# Editing a nanobody against thioredoxin

The target was thioredoxin from the Terrabacteria group: MKHITNKAELDQLLSTNKKVVVDFYANWCGPCKILGPIFEEVAQDKKDWTFVKVDVDQANEISSEYEIRSIPTVIFFQDGKMADKRIGFIPKNELKELLK

The starting nanobody, numbered sequentially along its chain, was: EVQLVESGGGVVQPGGSLRLSCAASGFTISSSALYWYRQAAGIERELIASIDPDGSTRYVDSVKGRFTISRDNSENTMYLQMNSLRAEDTGLYYCASYVPSPGGGYGALYLYWGQGTLVTVSS

In silico complex, binder last:
């Protein structure tokens, strides 16, 4: 599981990977702690997607760029462009469906 | 119903001190991270300090060693002790916190802001 704290690193990853999904979280966030294991489990199943986690407390520049006002927030990128954004916890089956 | 109200701003000489307060209502601060931001004229708000539920603190380099974030859970209030103030510390100071969504068991935490308190450092 990739953890990104640097804006340039995220930009490069988005430019070189066709399908990227990003979990914006904080370590103290209750719903985030429930989503985290689900995100990692689905990553083992959905290998055509690149799974990334961004800690809003360590990467404030990234969370500001994407105007993150709630956590957890999951952003789905296709071909370097935001394709979808989901605010809040996502159950496992729903997350799998969003990752066709 | 969720409110964050800053107070304690004012005019102070360089080298002086101020203590800012952020009184919270409509939620309990003990389980959320709390943040101080500041906004100087013509500049975007910047995060300057934070405190986690476990008491861990973080500061930007420009305030490290001069500012201290703290909280009093029994008073539902966060503080920023500002020492050795400089002209460049002048600005509007905001507190913020992630607050649980009402009725959301699997929900989200949402970022709420106060209206700010003005700090002016000048001779």
């Amino acid at each position: 599981m990739k953890h990104i704290t640097n804006k340039a690193e995220l930009d490069q990853l988005l430019s070189t990977n066709k399908k990227v999904v990003v979990d914006f979280y904080a370590n103290w966030c209750g719903p985030c702690k429930i989503l985290g294991p689900i995100f990692e489990e689905v990553a083992q199943d959905k290998k055509d997607w690149t799974f990334v986690k961004v800690d809003v407390d360590q990467a404030n520049e990234i969370s500001s760029e994407y105007e993150i006002r709630s956590i957890p927030t999951v952003i789905f990128f296709q071909d370097g462009k935001m394709a979808d954004k989901r605010i809040g916890f996502i159950p496992k089956n729903e997350l799998k469906e969003l990752l066709k | 119903e969720v409110q964050l109200v800053e107070s304690g701003g004012g005019v102070v000489q360089p080298g002086g001190s101020l203590r800012l307060s952020c009184a919270a209502s409509g939620f309990t601060i003990s389980s959320s991270a709390l943040y101080w931001y500041r906004q100087a004229a013509g500049i975007e708000r910047e995060l300057i300090a934070s405190i986690d539920p476990d008491g861990s603190t973080r500061y930007v380099d420009s305030v490290k060693g001069r500012f201290t974030i703290s909280r009093d859970n029994s008073e539902n209030t966060m503080y920023l002790q500002m020492n050795s103030l400089r002209a460049e510390d002048t600005g509007l100071y905001y507190c913020a916190s992630y607050v649980p969504s009402p009725g959301g068991g699997y929900g989200a935490l949402y970022l709420y802001w106060g209206q700010g308190t003005l700090v002016t450092v000048s001779s």

All structures and outcomes below are computed predictions, untested by experiment.

## Mutant 1: Tyr106Gly/Leu109Tyr

Binding was examined for Tyr106Gly/Leu109Tyr, and the prediction was a gain over the starting design, its parent. In the binder's CDR3, Leu109 had rested against target Trp28 and Cys29 and made a backbone hydrogen bond with target Ile71. Tyr109 kept these and also reached target Pro31, plausibly because a flat aromatic ring fits well against proline.

Gly106 gave up the backbone bond to target Phe89. Elsewhere, binder Tyr37 gained a hydrogen bond to target Asn60, and binder Tyr98 met target Val56. Neither edit could be credited alone, and both were carried forward in the new parent.

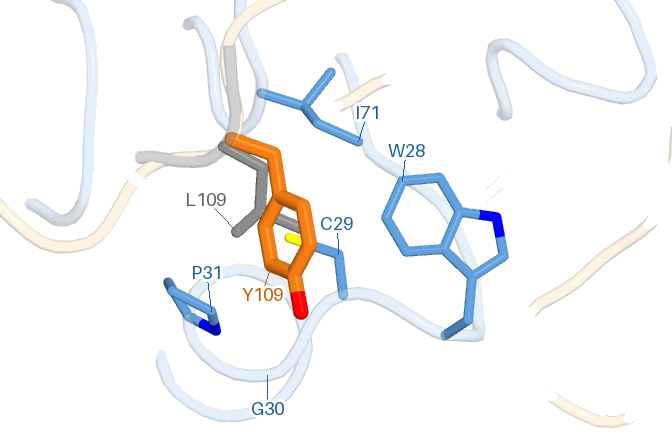
Leu109Tyr beside target Trp28, Cys29, Pro31 and Ile71, with the old side chain gray, the new one orange and target residues blue. Throughout, dashed lines are the polar contacts of just the one model drawn; the discussion ignores those that don't recur across predictions.

## Mutant 2: Asp52Ala/Tyr98Ile

When Asp52Ala/Tyr98Ile was modeled, the complex was greatly destabilized relative to the parent. Asp52, in CDR2, had touched target Trp28 while lying near the like-charged target Asp57. Tyr98, in CDR3, had covered target Trp28, Val56, Ser70 and Ile71.

The mutant could not be placed reliably, so its contacts were unknown. Shrinking both side chains may have cost more in packing than was saved in charge repulsion. The parent was kept.

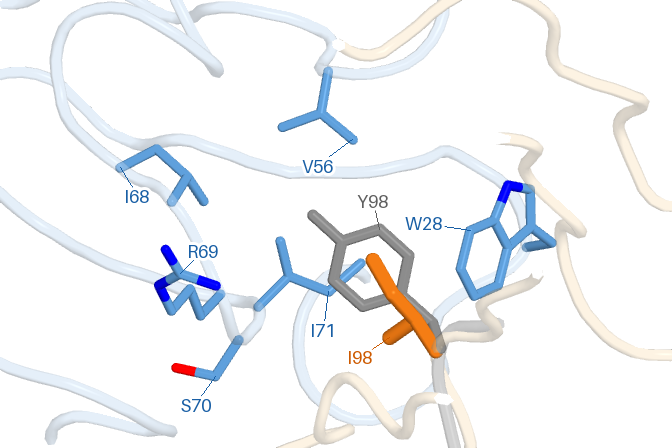
Tyr98Ile with target Trp28, Val56, Ser70 and Ile71.

## Mutant 3: Tyr35Asn/Gly106Ser

Once Tyr35Asn/Gly106Ser was made, the binder was predicted to grip far more loosely than the parent. Tyr35, in CDR1, had donated a hydrogen bond to target Asp57, whereas Asn35, probably too short to reach, found no lasting partner. Binder Asp52 also lost touch with target Trp28.

Ser106 restored the backbone bond to target Phe89, and binder Tyr109 settled against target Ile71, but these gains apparently did not compensate. Both edits were dropped.

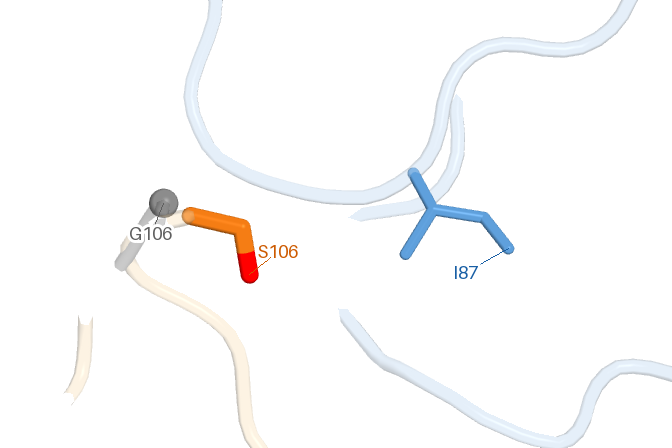
Gly106Ser with target Ile87.

## Mutant 4: Tyr35Gln/Arg58His

In the Tyr35Gln/Arg58His mutant, the binder's predicted hold was much weaker than the parent's. Gln35 still hydrogen-bonded to target Asp57. In CDR2, however, Arg58 had lain against that aspartate in a salt bridge, and the shorter, mostly neutral His58 made no persistent contact.

The lost charge pairing may explain the drop, or glutamine may be a poor substitute for a rigid tyrosine even with the bond intact. The parent stayed.

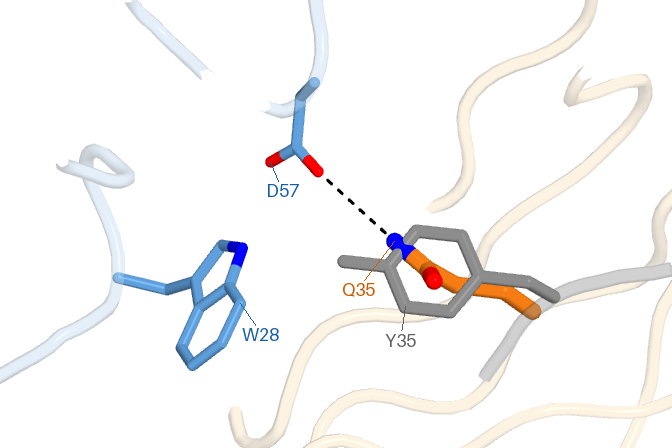
Tyr35Gln with target Trp28 and Asp57.

## Mutant 5: Gly107Val/Tyr109Asp

On this prediction, Gly107Val/Tyr109Asp made binding far weaker than the parent's. Gly107 had shared a backbone hydrogen bond with target Phe89, and Tyr109 had covered target Trp28, Cys29 and Pro31.

No dependable arrangement emerged for the mutant. Burying a carboxylate on that nonpolar patch would probably be costly, and branched valine may also have restricted the loop. Neither edit was retained.

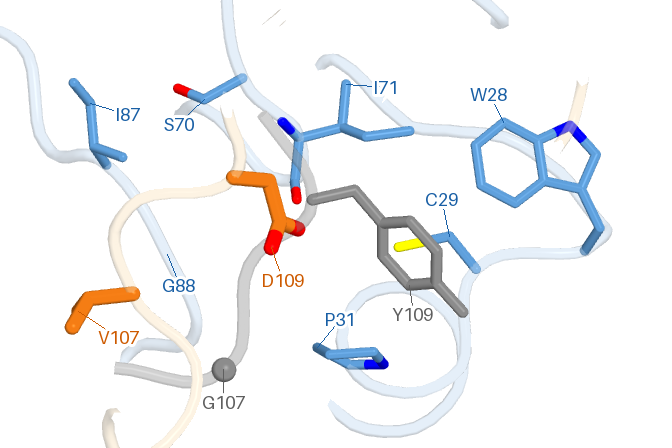
Gly107Val/Tyr109Asp laid onto the parent's pose, with target Trp28, Cys29, Pro31, Ile71 and Ile87.

## Mutant 6: Asp52Trp/Tyr98Asp

For Asp52Trp/Tyr98Asp, the computed result was a large loss of binding relative to the parent. Both original residues had leaned on target Trp28, but the mutant's position was too uncertain to assign new contacts.

Tryptophan may have crowded the site, or aspartate may have been ill suited to the nonpolar target Val56 and Ile71. Removing the negative charge near target Asp57 again failed to rescue a pair of edits, and the parent remained.

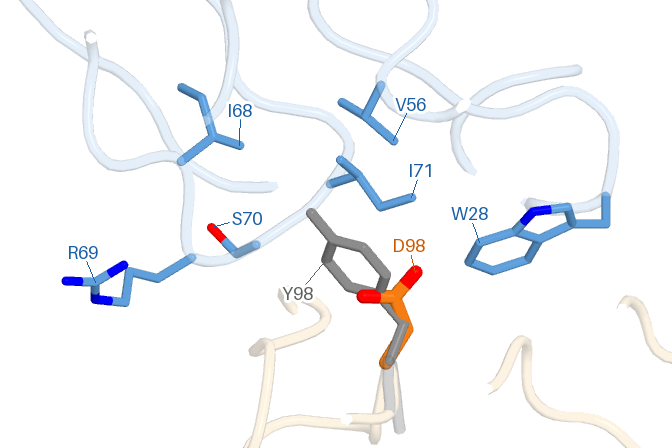
Tyr98Asp laid onto the parent's pose, with target Trp28, Val56, Ser70 and Ile71.

## Mutant 7: Ser32Ala/Gly104Leu

When Ser32Ala/Gly104Leu was modeled, the complex was stabilized relative to the parent. Position 32, in CDR1, had no regular target contact before or after. In CDR3, Gly104 had likewise been free, but Leu104 reached target Pro91. Binder Tyr109 added packing against target Ile71, while binder Gly107 lost its backbone bond to target Phe89.

The new hydrophobic contact with proline was a plausible source of the gain, although the leucine was not tested alone. Both edits were carried forward in the new parent.

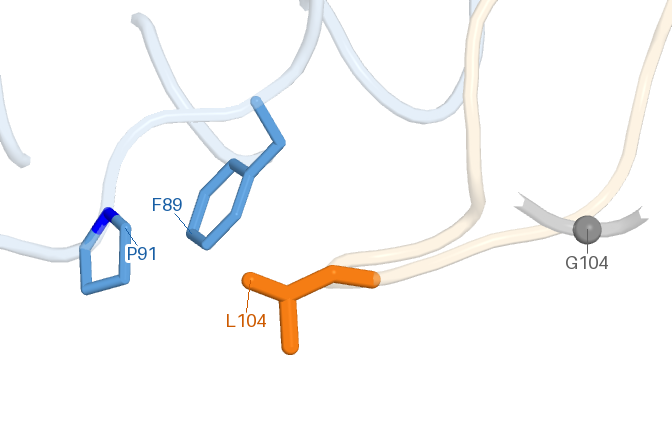
Gly104Leu with target Phe89 and Pro91, the old binder laid onto the new pose.

## Mutant 8: Tyr98Arg/Ala108Gly

With Tyr98Arg/Ala108Gly in place, the binder was expected to grip about as tightly as the parent. Arg98 kept tyrosine's contacts with target Trp28, Val56 and Ile71, perhaps through its long hydrocarbon stem, while position 108 only grazed the target with either residue.

Binder positions 98 and 110 lost their packing against target Ser70. In exchange, binder Tyr35 and Tyr37 nestled against target Asp57 and Asn60, respectively, and binder Gly105 formed a backbone bond with target Phe89. The changes seemed to cancel, and the parent was kept.

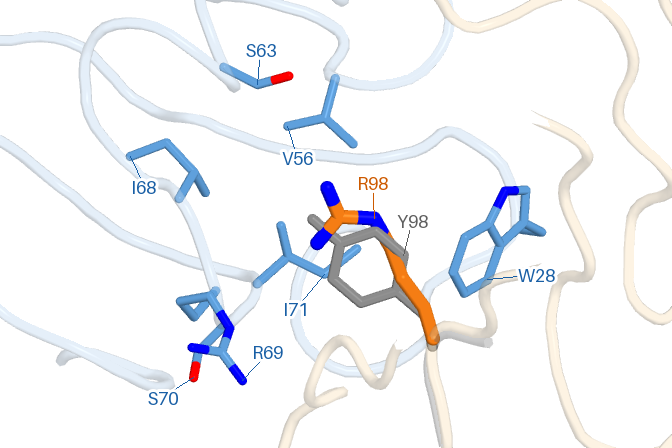
Tyr98Arg with target Trp28, Val56, Ser70 and Ile71.

## Mutant 9: Tyr35Leu/Gly107Leu

In the Tyr35Leu/Gly107Leu mutant, the modeled hold was far weaker than the parent's. Leu35, lacking a polar group, lost the hydrogen bond to target Asp57, and the bond between binder Tyr37 and target Asn60 vanished too.

Leu107 merely brushed the target, as glycine had, which made position 35 the likelier cause. Both edits were discarded.

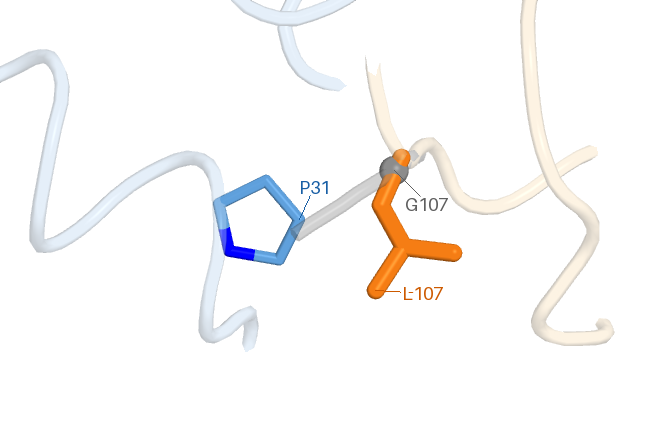
Gly107Leu with target Pro31.

## Mutant 10: Tyr98Gln/Leu111Gln

On this prediction, Tyr98Gln/Leu111Gln left binding about level with the parent's. The binder nevertheless sat differently. Gln98 lay against target Trp28, Cys29, Pro31 and Ile71 and hydrogen-bonded to the Ile71 backbone. In CDR3, Leu111 had held target Arg69 through packing and a backbone bond, whereas Gln111 met target Trp28.

The tie therefore said little about how glutamine would suit the original arrangement. The parent stayed.

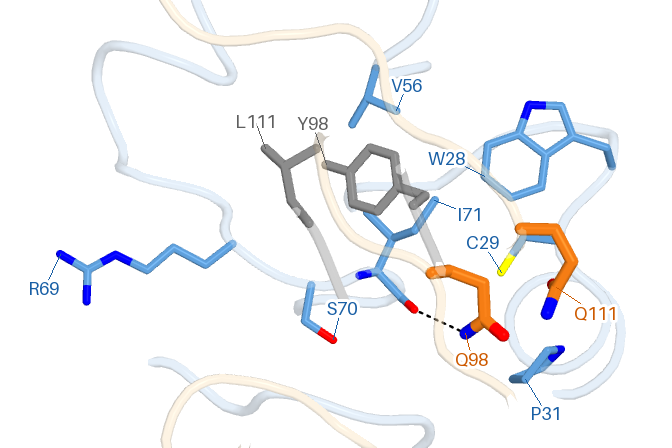
Tyr98Gln/Leu111Gln with target Trp28, Cys29, Pro31, Arg69 and Ile71.

## Mutant 11: Tyr98Arg/Tyr110Arg

Binding was computed for Tyr98Arg/Tyr110Arg, and the result was approximate parity with the parent. Arg98 again covered target Trp28, Val56 and Ile71. Tyr110, in CDR3, had rested on target Ser70 and Ile87, but Arg110 only skimmed target Arg69 and Ser70.

That loss may have been offset by binder Gly107 regaining its backbone bond to target Phe89, and by added packing of binder Tyr35 and Tyr37 against target Asp57 and Asn60. The edits were not adopted.

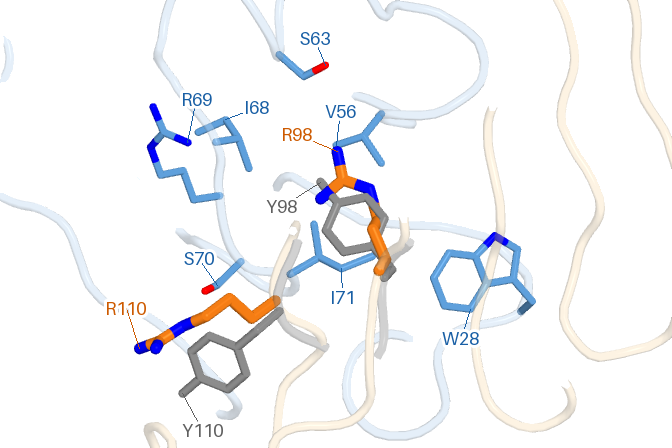
Tyr98Arg/Tyr110Arg with target Trp28, Val56, Arg69, Ser70 and Ile71.

## Mutant 12: Leu104Phe/Leu111Trp

When Leu104Phe/Leu111Trp was modeled, the complex was less stable than the parent's. Trp111 preserved both the packing and the backbone bond with target Arg69, but Phe104 lost leucine's contact with target Pro91.

This suggested that shape mattered at position 104 as well as hydrophobicity, though a cost from the bulky tryptophan could not be excluded. The parent was retained.

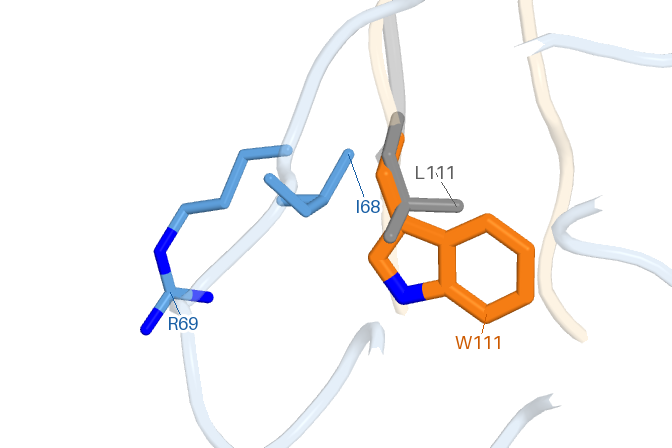
Leu111Trp with target Ile68 and Arg69.

## Mutant 13: Gly107Leu/Tyr110Trp

Once Gly107Leu/Tyr110Trp was made, the predicted grip was looser than the parent's. Leu107 turned glycine's glancing contact with target Phe89 into packing and a backbone bond, and Trp110 kept tyrosine's contacts with target Ser70 and Ile87.

Binder Tyr109 lost its packing against target Ile71, but otherwise the contacts did not explain the decline. Neither edit was kept.

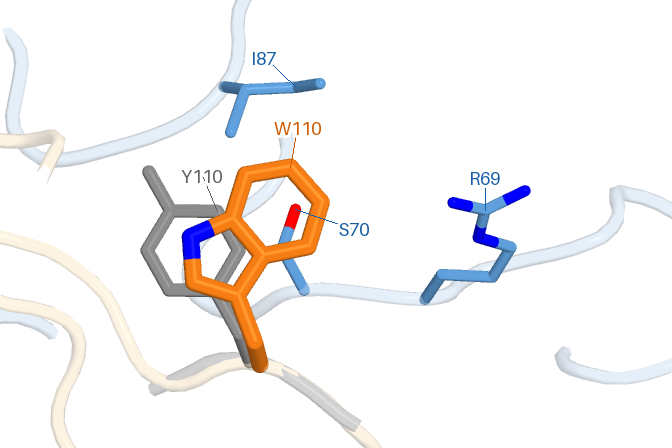
Tyr110Trp with target Arg69, Ser70 and Ile87.

## Mutant 14: Gly106Asp/Tyr109His

In the Gly106Asp/Tyr109His mutant, the computed hold was weaker than the parent's. Asp106 made a backbone bond to target Phe89 that glycine had lacked. His109 kept the backbone bond to target Ile71 and still covered target Trp28 and Pro31, but no longer pressed against target Cys29 or Ile71. Binder Asp52 also parted from target Trp28.

The smaller, more polar ring probably filled this patch less well than tyrosine. The parent remained.

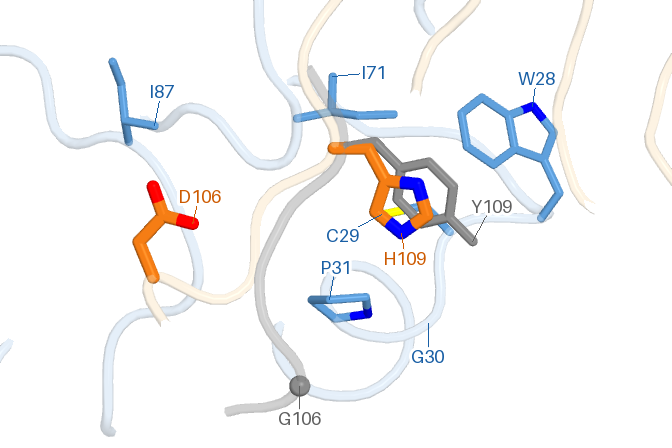
Gly106Asp/Tyr109His with target Trp28, Cys29, Pro31, Ile71 and Ile87.

## Mutant 15: Gly105Ala/Tyr110Gly

On this prediction, Gly105Ala/Tyr110Gly made binding weaker than the parent's. The binder shifted, taking position 105 from light contact with target Pro31, Ile34 and Phe89 to packing against target Glu67 and Ile68. Gly110 gave up target Ser70 and Ile87 and only grazed target Trp28.

Removing the tyrosine ring may have freed the loop to slide. Binder Asp52 was no longer close to target Asp57, but any relief was apparently insufficient, and the edits were dropped.

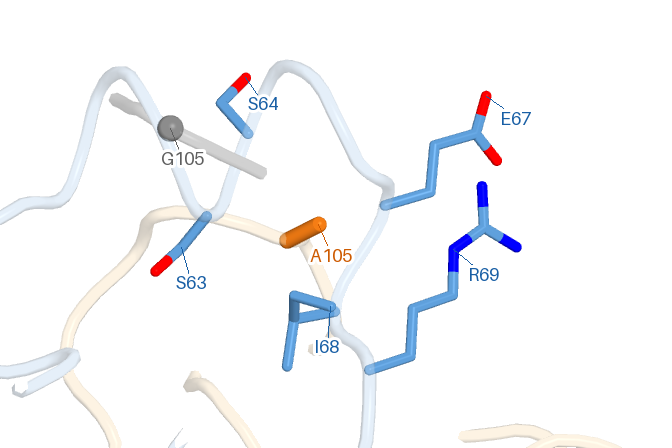
Gly105Ala with target Glu67, Ile68 and Arg69, the old binder laid onto the new pose.

## Mutant 16: Tyr35His/Tyr98Phe

Binding was examined for Tyr35His/Tyr98Phe, and the prediction was a large loss relative to the parent. His35 scarcely reached target Asp57 and made no hydrogen bond, while binder Tyr37 lost its bond to target Asn60. Phe98 kept target Trp28, Ser70 and Ile71 but released Val56.

Since position 98 had tolerated less conservative edits, position 35 was the stronger suspect. The parent was kept.

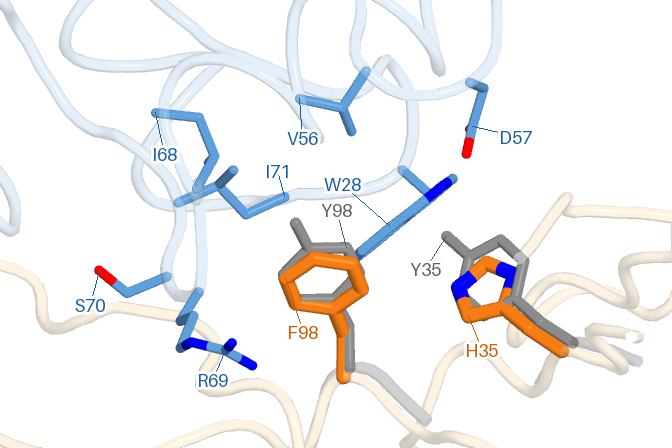
Tyr35His/Tyr98Phe with target Trp28, Val56, Asp57, Ser70 and Ile71.

## The best design and what the target wants

The best design was mutant 7, carrying Ser32Ala/Gly104Leu/Tyr106Gly/Leu109Tyr relative to the start. It was predicted to bind far better than the starting nanobody, with a confidently modeled interface.

Its sequence was: EVQLVESGGGVVQPGGSLRLSCAASGFTISSAALYWYRQAAGIERELIASIDPDGSTRYVDSVKGRFTISRDNSENTMYLQMNSLRAEDTGLYYCASYVPSPGLGGGAYYLYWGQGTLVTVSS

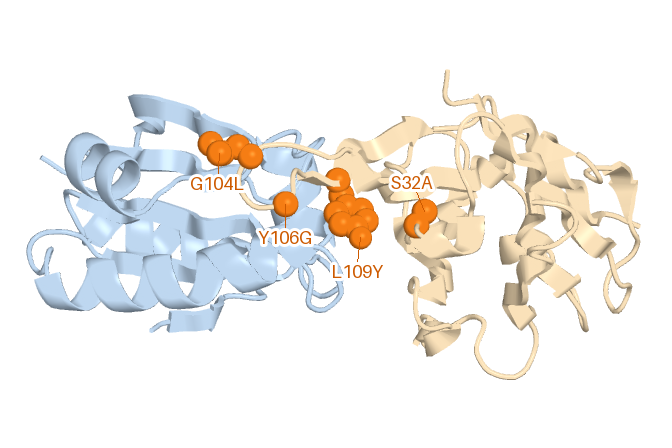
The whole final complex, with the target pale blue, the binder pale orange and the side chains that differ from the start as orange spheres.

The predictions favored covering the target's nonpolar surface with CDR3, though the paired edits left each single-position preference an inference. Binder position 109 favored a large aromatic over target Trp28, Cys29, Pro31 and Ile71, and position 104 favored leucine against target Pro91. Backbone bonds from binder Tyr109 and Leu111 to target Ile71 and Arg69 secured the loop. Binder Tyr98 and Tyr110 added packing, although arginine was tolerated at both.

On the polar side, the predictions favored binder Tyr35 bonded to target Asp57, with framework Tyr37 and Leu47 meeting target Asn60. They also favored leaving binder Arg58 alone and keeping Asp52, which joined binder Ala33 and Pro53 around target Trp28.

The predictions argued against replacing binder Tyr35 or Asp52, since every such mutant fared far worse. They also disfavored pairs containing aspartate or histidine at 109, phenylalanine at 104, glycine or tryptophan at 110, or a branched side chain at 107. A backbone bond to target Phe89 appeared dispensable, as both improved mutants gave one up while extending their nonpolar packing.